# Binding a strand edge on a Wzt C-terminal domain

An exposed β-strand edge poses a double chemical problem. Its backbone groups need hydrogen-bond partners at the right spacing, while the side chains around it, some greasy and some polar, need compatible neighbours. Our target, a bacterial Wzt C-terminal domain-containing protein, offers such an edge to a 64-residue minibinder.

Target sequence: MDIQIAALCDAATDSHGKLNILGTFDTINAGQLPAVHPQCSIALRLVFNKMEEGHKELKLTFVDEDGKLVMPSIDIPVDVQVPDDTSFISRNFIINIQQLRFERAGHFGIDIALAGHHVGSIPLLVRHTAAAQPPQDA

Starting binder: MKELYIEEVFEEEDITVRIFLIEDEDGKEALLIFVERKDKENGHWDIVLDVWLIPNFDIEQLRR

Predicted structure:
Amino acid sequence: MDIQIAALCDAATDSHGKLNILGTFDTINAGQLPAVHPQCSIALRLVFNKMEEGHKELKLTFVDEDGKLVMPSIDIPVDVQVPDDTSFISRNFIINIQQLRFERAGHFGIDIALAGHHVGSIPLLVRHTAAAQPPQDA
Amino acid sequence: MKELYIEEVFEEEDITVRIFLIEDEDGKEALLIFVERKDKENGHWDIVLDVWLIPNFDIEQLRR
């Protein structure tokens, strides 16, 4: 299995197997914390070969620097079928996240696992731009 | 995914919608909606999966 595309973006759509991605980003600048990002998307395009047919679990885990979940982990059942007349098949996944909340600035990541094995990650940096002050946690 | 409540809202030949109420590690509820669409134009299964996650979902708001 190959990850052809893995990105955090403003929006994504699929047009007859063509993945459209609007505004990929790796940084959120927040004027206030906690911050709520109203809408974003994770766009994935995975390529499977004939040896990889079957039922699989795609798991997305969005974590902060301490490994704490930012949102519930997402388990996506994937049924891979590769027709006899091809050597591979591509699958698009668009995960739309509403009201994404960040308690603190820092380094975040989206871990991507397939059938229990890590296959990739998407980084995210959240910055506090208003005053460059650390959170008041003691 | 912790605790899944599976409710199939709609299923047709080309589109399947499944709605889940899930619980995160802090006990907060979230709504998870899977929309699968099959493209038959090329005679192959090109599955488009739209997943909608609504964190901090309060199911009591639906009972008003």

All structures and binding outcomes here come from computation, not measurement.

Initially, the binder's fourth strand pairs with the target backbone at I94, N96 and Q98. Binder L49, V51 and L53 face a hydrophobic patch formed by target M71, I74, I76, F93 and I95. Each design mutates the running best, which begins as the starting binder. Residues belong to the binder unless labelled as the target's.

## 1. E41T/V51E

E41, in strand 3, has no lasting target contact. V51, in the pairing strand, rests against target I76 and I95. Predicted binding is weaker, and the model cannot place the binder reliably. A likely reason is the cost of burying a carboxylate between two isoleucines.

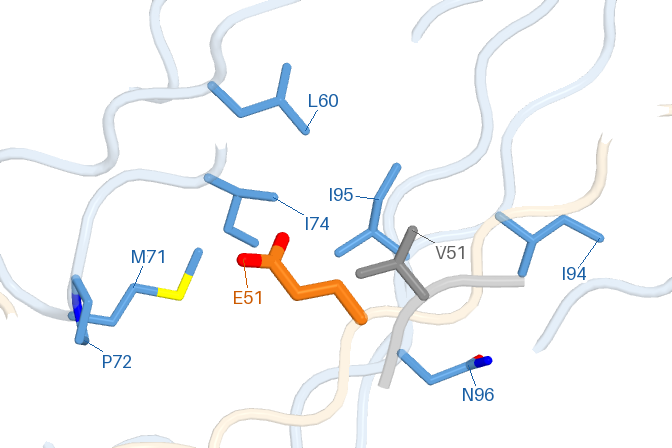
V51E, overlaid on the earlier pose near target I74, I94 and I95, with the old side chain gray, the new one orange and target residues blue. In every panel, a dashed line is a polar contact in that particular model; some don't hold up in repeat predictions, and the text doesn't count them.

## 2. M1Q/D24E/E25N/I47L

Loop residues M1 and E25 touch target D75 and, faintly, L69. D24 in strand 2 meets target P72, and I47 in strand 4 meets target R91. The design scores level with the running best. The pose shifts: the first three positions lose contact, as does I54, while L47 makes a backbone hydrogen bond to target R91. The lost contacts appear dispensable in this pose.

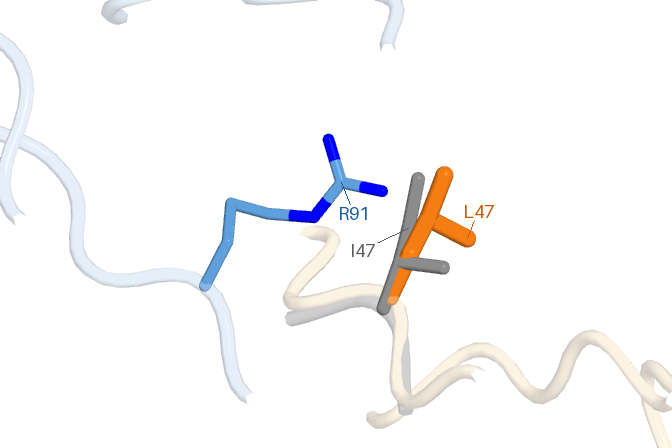
I47L beside target R91.

## 3. D39E/I47M

D39, in strand 3, has no regular partner, and I47 leans on target R91. Predicted binding is essentially unchanged. E39 hydrogen-bonds to the backbone of target H16 but brings its negative charge near target D14, effects that may cancel. M47 only grazes target R91, suggesting that close packing there is optional.

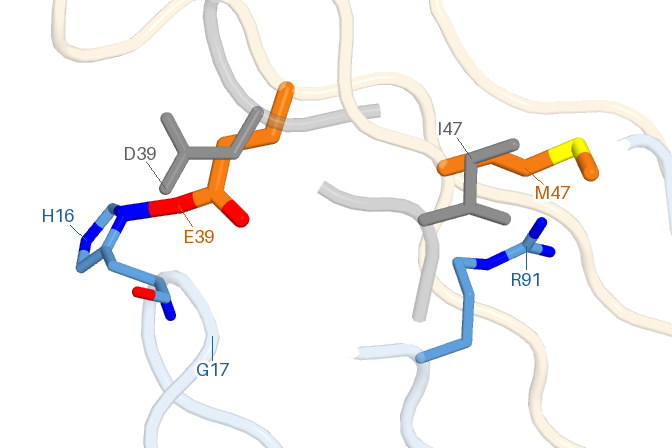
D39E and I47M with target H16, G17 and R91.

## 4. H44W/D50W/V51P

All three lie in strand 4. H44 contacts target P83, D50 brushes target I94 and N96, and V51 hydrogen-bonds to the backbone of that same pair. This design scores below the running best and has no dependable docking position. Proline lacks the amide hydrogen needed for pairing, making it the main suspect, although two bulky tryptophans arrive with it.

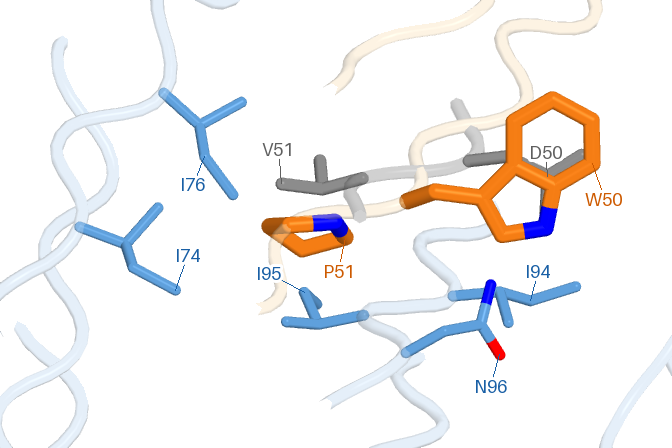
V51P and D50W, overlaid on the earlier pose near target I94, I95 and N96.

## 5. I22V/L32G/I47L/L49F

I22 in strand 2 touches target P72, and L32 in strand 3 skims target I74. I47 meets target R91, while L49 sits against target I76 and F93. Predicted binding weakens, leaving the placement uncertain. Phenylalanine may crowd the patch, and glycine may destabilize the binder's own sheet.

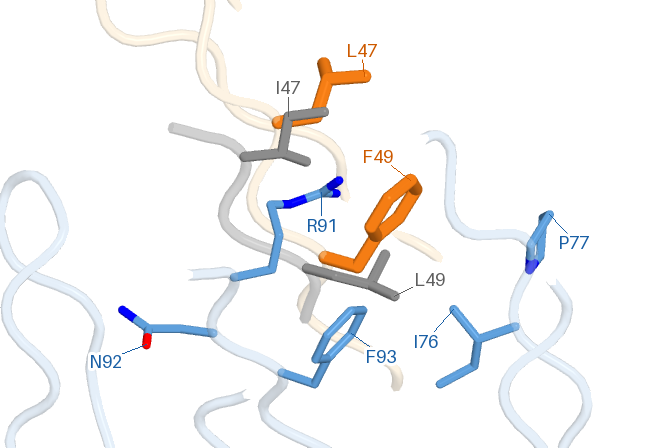
L49F and I47L near target I76, R91 and F93.

## 6. E25R/V48K/D50L/I54H

E25 lightly contacts target L69. Along strand 4, V48 meets target D14, D50 grazes target I94 and N96, and I54 lies against target Q98. The result scores below the running best, with no trustworthy pose. Lysine might seem a natural partner for target D14, but this design also removes two β-branched residues, which generally favor strand geometry.

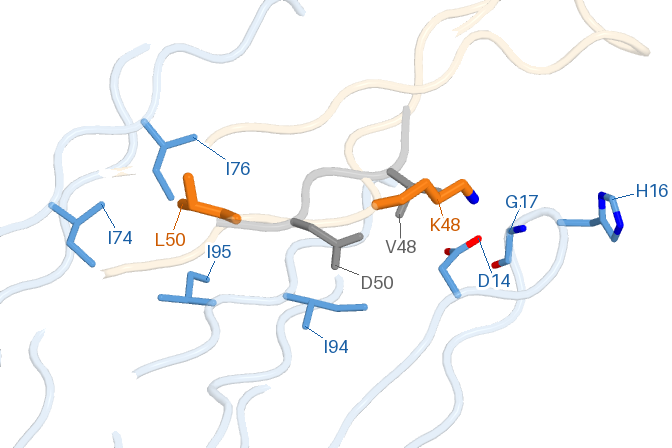
V48K and D50L, overlaid on the earlier pose near target D14, H16 and I94.

## 7. E25D/W52D

E25 is at the fringe near target L69, whereas W52, in strand 4, covers target N96 and Q98. Predicted binding is weaker, and no convincing complex emerges. W52D is the likelier cause, since it replaces a broad ring with a small, charged residue that is a poor strand former.

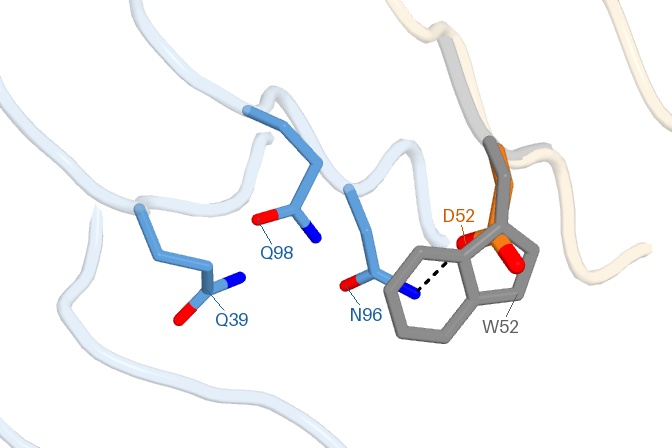
W52D near target Q39, N96 and Q98.

## 8. D50I/L53V

D50 makes only glancing contact with target I94 and N96. L53 touches target M71 and I74 and pairs with the target backbone at N96 and Q98. Predicted binding is much stronger, and this becomes the running best.

I50 now rests on target I94. V53 keeps the backbone bonds and fits against target I74 and I97. Elsewhere, D46 reaches target H16 and G17 and V48 reaches target N92, though V51 loses target I76. Both new residues are β-branched and plausibly steady the pairing strand, while I50 also puts hydrocarbon where there was a charge. Their separate contributions are unknown.

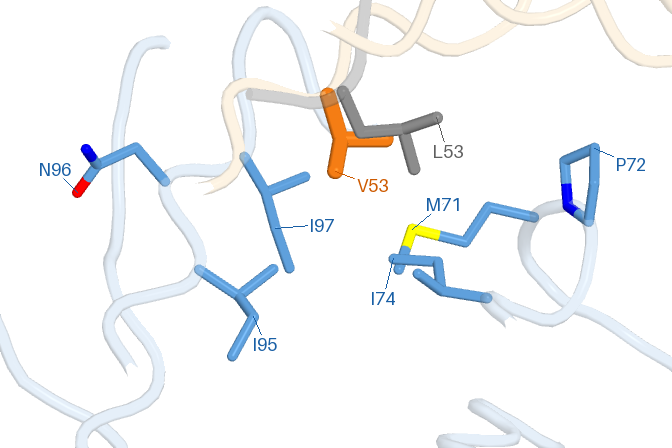
L53V among target M71, I74, I95 and I97.

## 9. E36K/R37K/D46E

In strand 3, E36 skims target R91, and R37 holds target D14 by a salt bridge and a hydrogen bond to its backbone. D46, in strand 4, contacts target H16 and G17. The design scores far below the running best. The binder docks differently, with K37 disengaged, K36 bonding to the backbone of target D75 and E46 to target N96. These new hydrogen bonds apparently cannot replace the earlier arrangement.

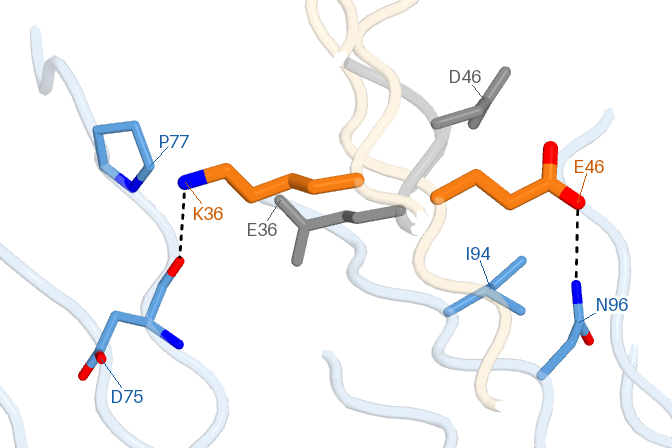
D46E and E36K near target D75 and N96, with the earlier binder overlaid on the new pose.

## 10. V51W/I54L/P55S

These strand 4 residues contact target I95 (V51), Q98 (I54), and M71 and I97 (P55). Predicted binding is much weaker, and the model finds no reliable placement. Tryptophan is probably too large for valine's space, so hydrophobicity alone may not suffice, but the other two mutations could also disturb the strand's end.

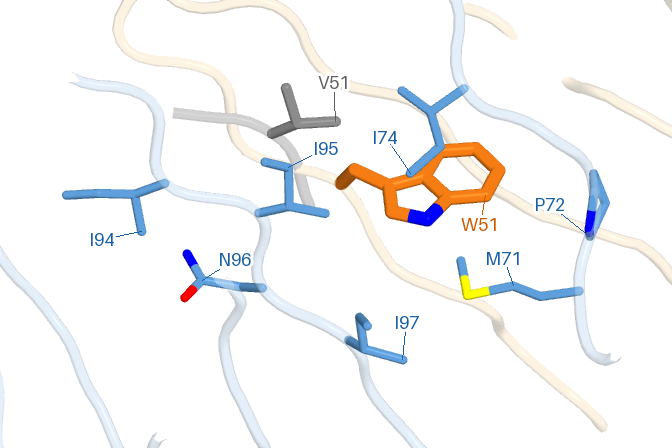
V51W near target M71, I74, I95 and I97.

## 11. K28N/D46H/L49T

K28, in strand 3, just reaches target P72. D46 contacts target H16 and G17, and L49 lies against target I76 and F93. The design scores above the running best and replaces it.

N28 settles against target P72, and H46 retains both neighbours. T49 keeps leucine's contacts and backbone pairing while adding a hydrogen bond to target R91. V51 regains target I76, L32 meets target I74, and M1 leaves target D75. Threonine may suit this border between greasy and polar surfaces because it offers both a methyl and a hydroxyl, though it is not tested alone.

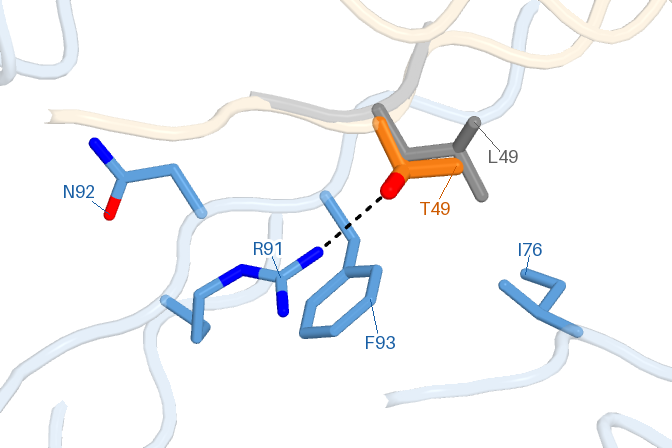
L49T with target I76, R91, N92 and F93.

## 12. V48T/I54L

V48 touches target D14 and N92, and I54 touches target Q98. Despite such conservative changes, predicted binding is far weaker. T48 now only brushes target I94 and N96, L54 loses contact, H46 leaves target H16 and G17, and T49 leaves target I76. The pairing strand seems to have slipped, and either mutation could be responsible.

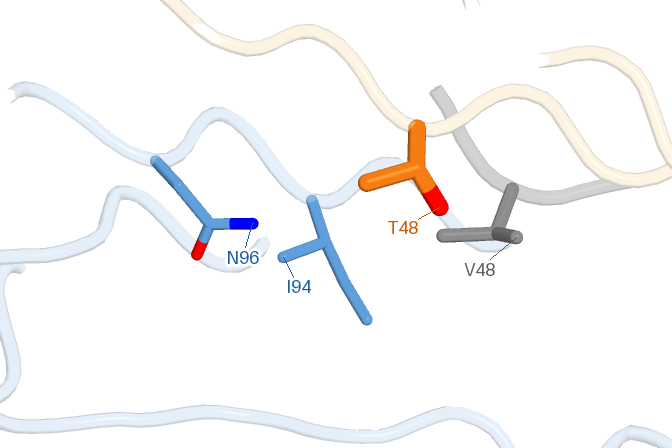
V48T near target I94 and N96, with the earlier binder overlaid on the new pose.

## 13. I15Q/E29T/D39T/L62Y

I15 in strand 2 and L62 in a loop have no persistent target contacts. In strand 3, E29 grazes target P72, and D39 sits near the like charge of target D14. Predicted binding is stronger, making this the running best.

Q15 and Y62 stay off the interface, while T29 and T39 lightly touch target P72 and H16. N28 gains target M71, but H46 loses target H16 and R37 loses its salt bridge. Relief of repulsion at position 39 may help, although the contacts explain little of the gain.

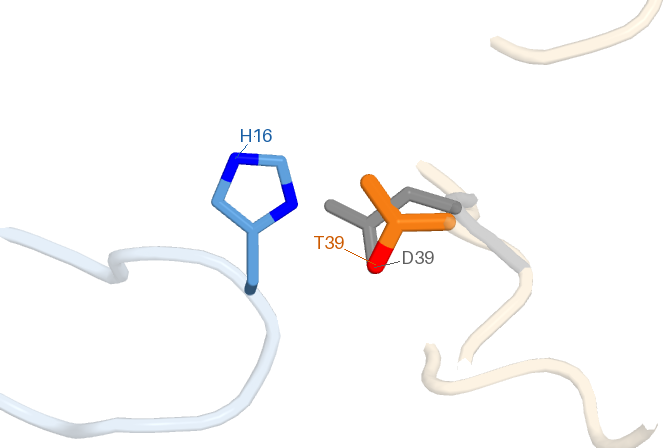
D39T beside target H16.

## 14. D24F/E36D/E41Y/I50Y

D24 contacts target P72, E36 skims target R91, E41 now hydrogen-bonds to target H16, and I50 rests on target I94. The design scores about the same as the running best, which stays. Each new residue keeps its neighbour, though Y41 lacks the hydrogen bond, and I22 and N28 let go of the target's M71–P72 loop. Position 50 evidently has room for a ring, which can also cover target I94.

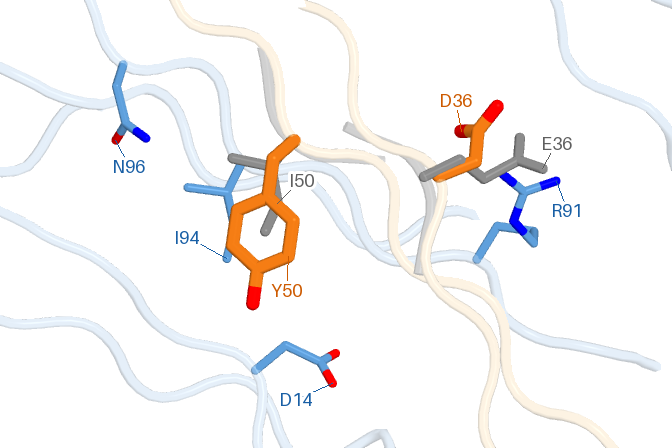
I50Y and E36D near target D14, R91, I94 and N96.

## 15. D24P/V48I/T49A

D24 meets target P72, and V48 meets target D14 and N92. T49 touches target I76 and F93 and hydrogen-bonds to target R91. Predicted binding becomes much weaker. I48 keeps its partners, but A49 loses target I76 and R91, and P24, N28 and W52 all lose contacts. Alanine probably underfills its site, and proline may distort strand 2.

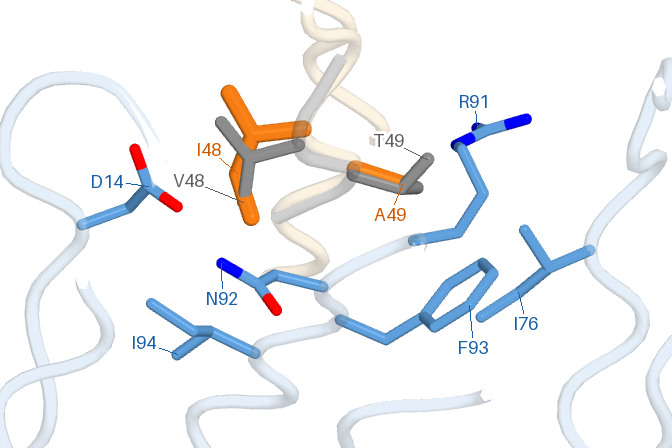
T49A and V48I with target D14, I76, R91 and F93.

## 16. A30L/F34R/E41L

In strand 3, A30 lies against target P72, F34 against target I76, and E41 bonds to target H16. This variant scores far below the running best. In a different pose, L30 and R34 are disengaged and L41 sits on target L69, M71 and P72. Arginine is a poor substitute for phenylalanine beside an isoleucine, which may help dislodge the binder.

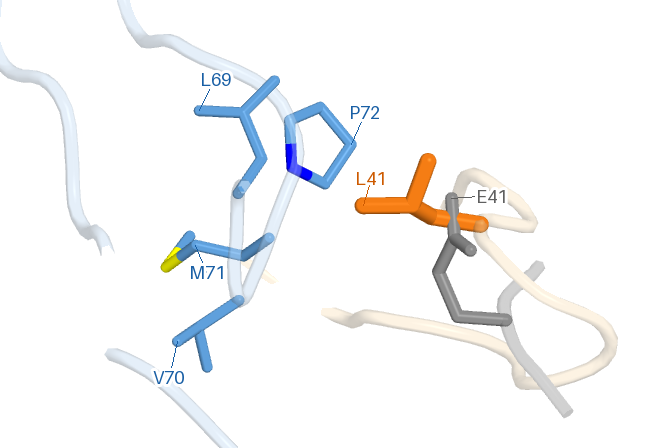
E41L near target L69, V70, M71 and P72, with the earlier binder overlaid on the new pose.

## 17. T29S/V51S/I54A

T29 skims target P72, V51 contacts target I76 and I95, and I54 contacts target Q98. Predicted binding is far weaker, with no well-defined complex. All three mutations remove β-branching and shrink the side chain, probably costing both packing and strand stability.

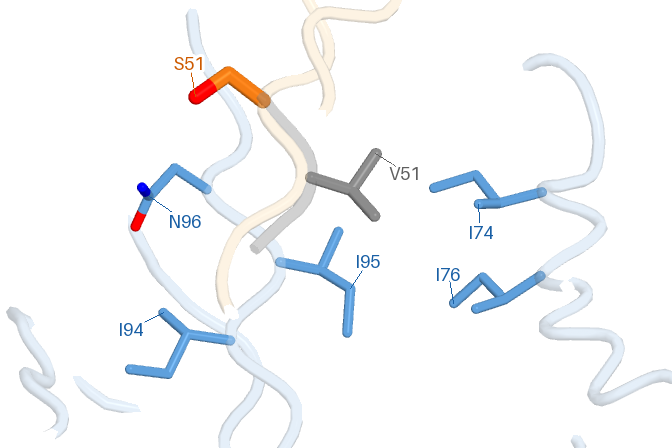
V51S near target I74, I76 and I95.

## 18. D24I/I54M

D24 touches target P72, and I54 touches target Q98. The design scores far below the running best. I24 keeps its contact, M54 only grazes target Q98, and E36 gains a salt bridge to target R91. I22 and N28 leave the target's M71–P72 loop, but they also do so in design 14 without penalty. Suspicion therefore falls on losing isoleucine at position 54.

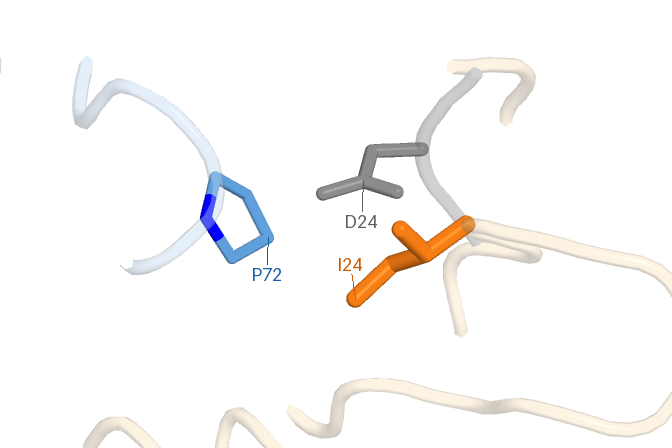
D24I beside target P72, with the earlier binder overlaid on the new pose.

## 19. V48I/V51D

V48 contacts target D14 and N92, while V51 sits against target I76 and I95. Predicted binding is weaker. D51 preserves the backbone pairing and still touches target I95, but it, F34 and T49 all lose target I76. I48 loses target N92, and E36 forms a salt bridge with target R91. A charge in the hydrophobic patch probably loosens packing even with the strands still paired.

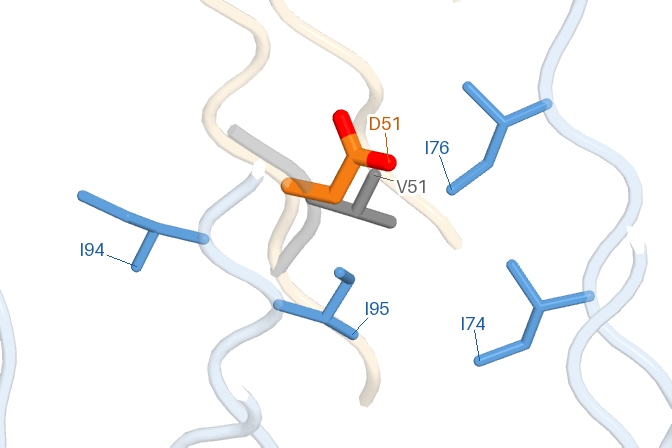
V51D near target I74, I76, I94 and I95.

## What the target wants

The best design overall is design 13, which accumulates D50I/L53V, K28N/D46H/L49T and I15Q/E29T/D39T/L62Y. Its predicted binding is much stronger than the starting binder's, and its interface is modelled with confidence.

Final binder: MKELYIEEVFEEEDQTVRIFLIEDEDGNTALLIFVERKTKENGHWHIVTIVWVIPNFDIEQYRR

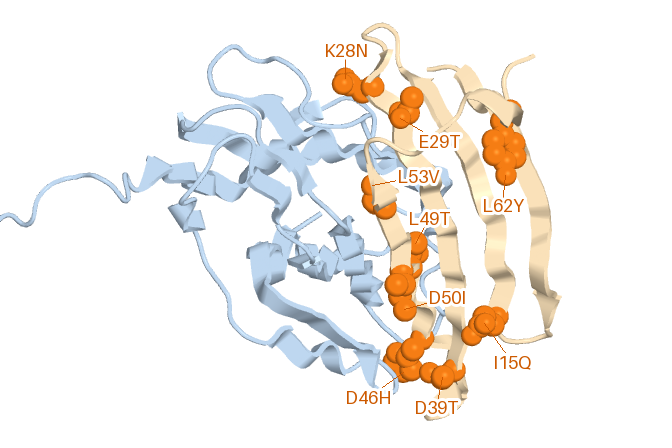
The final complex, with the target pale blue, the binder pale orange and side chains that differ from the start as orange spheres.

The predictions favor a strand rich in β-branched residues, with positions 49, 51 and 53 pairing to the target backbone at N92, I94, N96 and Q98. Valines at 51 and 53 fit the target's isoleucines 74, 76, 95 and 97. Threonine at 49 spans that patch and target R91, while F34 helps cover target I76.

On the strand's other face, the predictions favor V48 by target D14 and N92, isoleucine or tyrosine at 50 over target I94, W52 over target N96 and Q98, and I54 against target Q98. Every design that replaces V48, V51, W52 or I54 scores lower, although always with accompanying mutations. Position 47 accepts leucine or methionine, and salt bridges at the rim do not track predicted binding.

The predictions argue against charge, proline or a large change in size at 51, against phenylalanine or alanine at 49, and against trading the hydrophobic side chains at 34 and 52 for charged ones.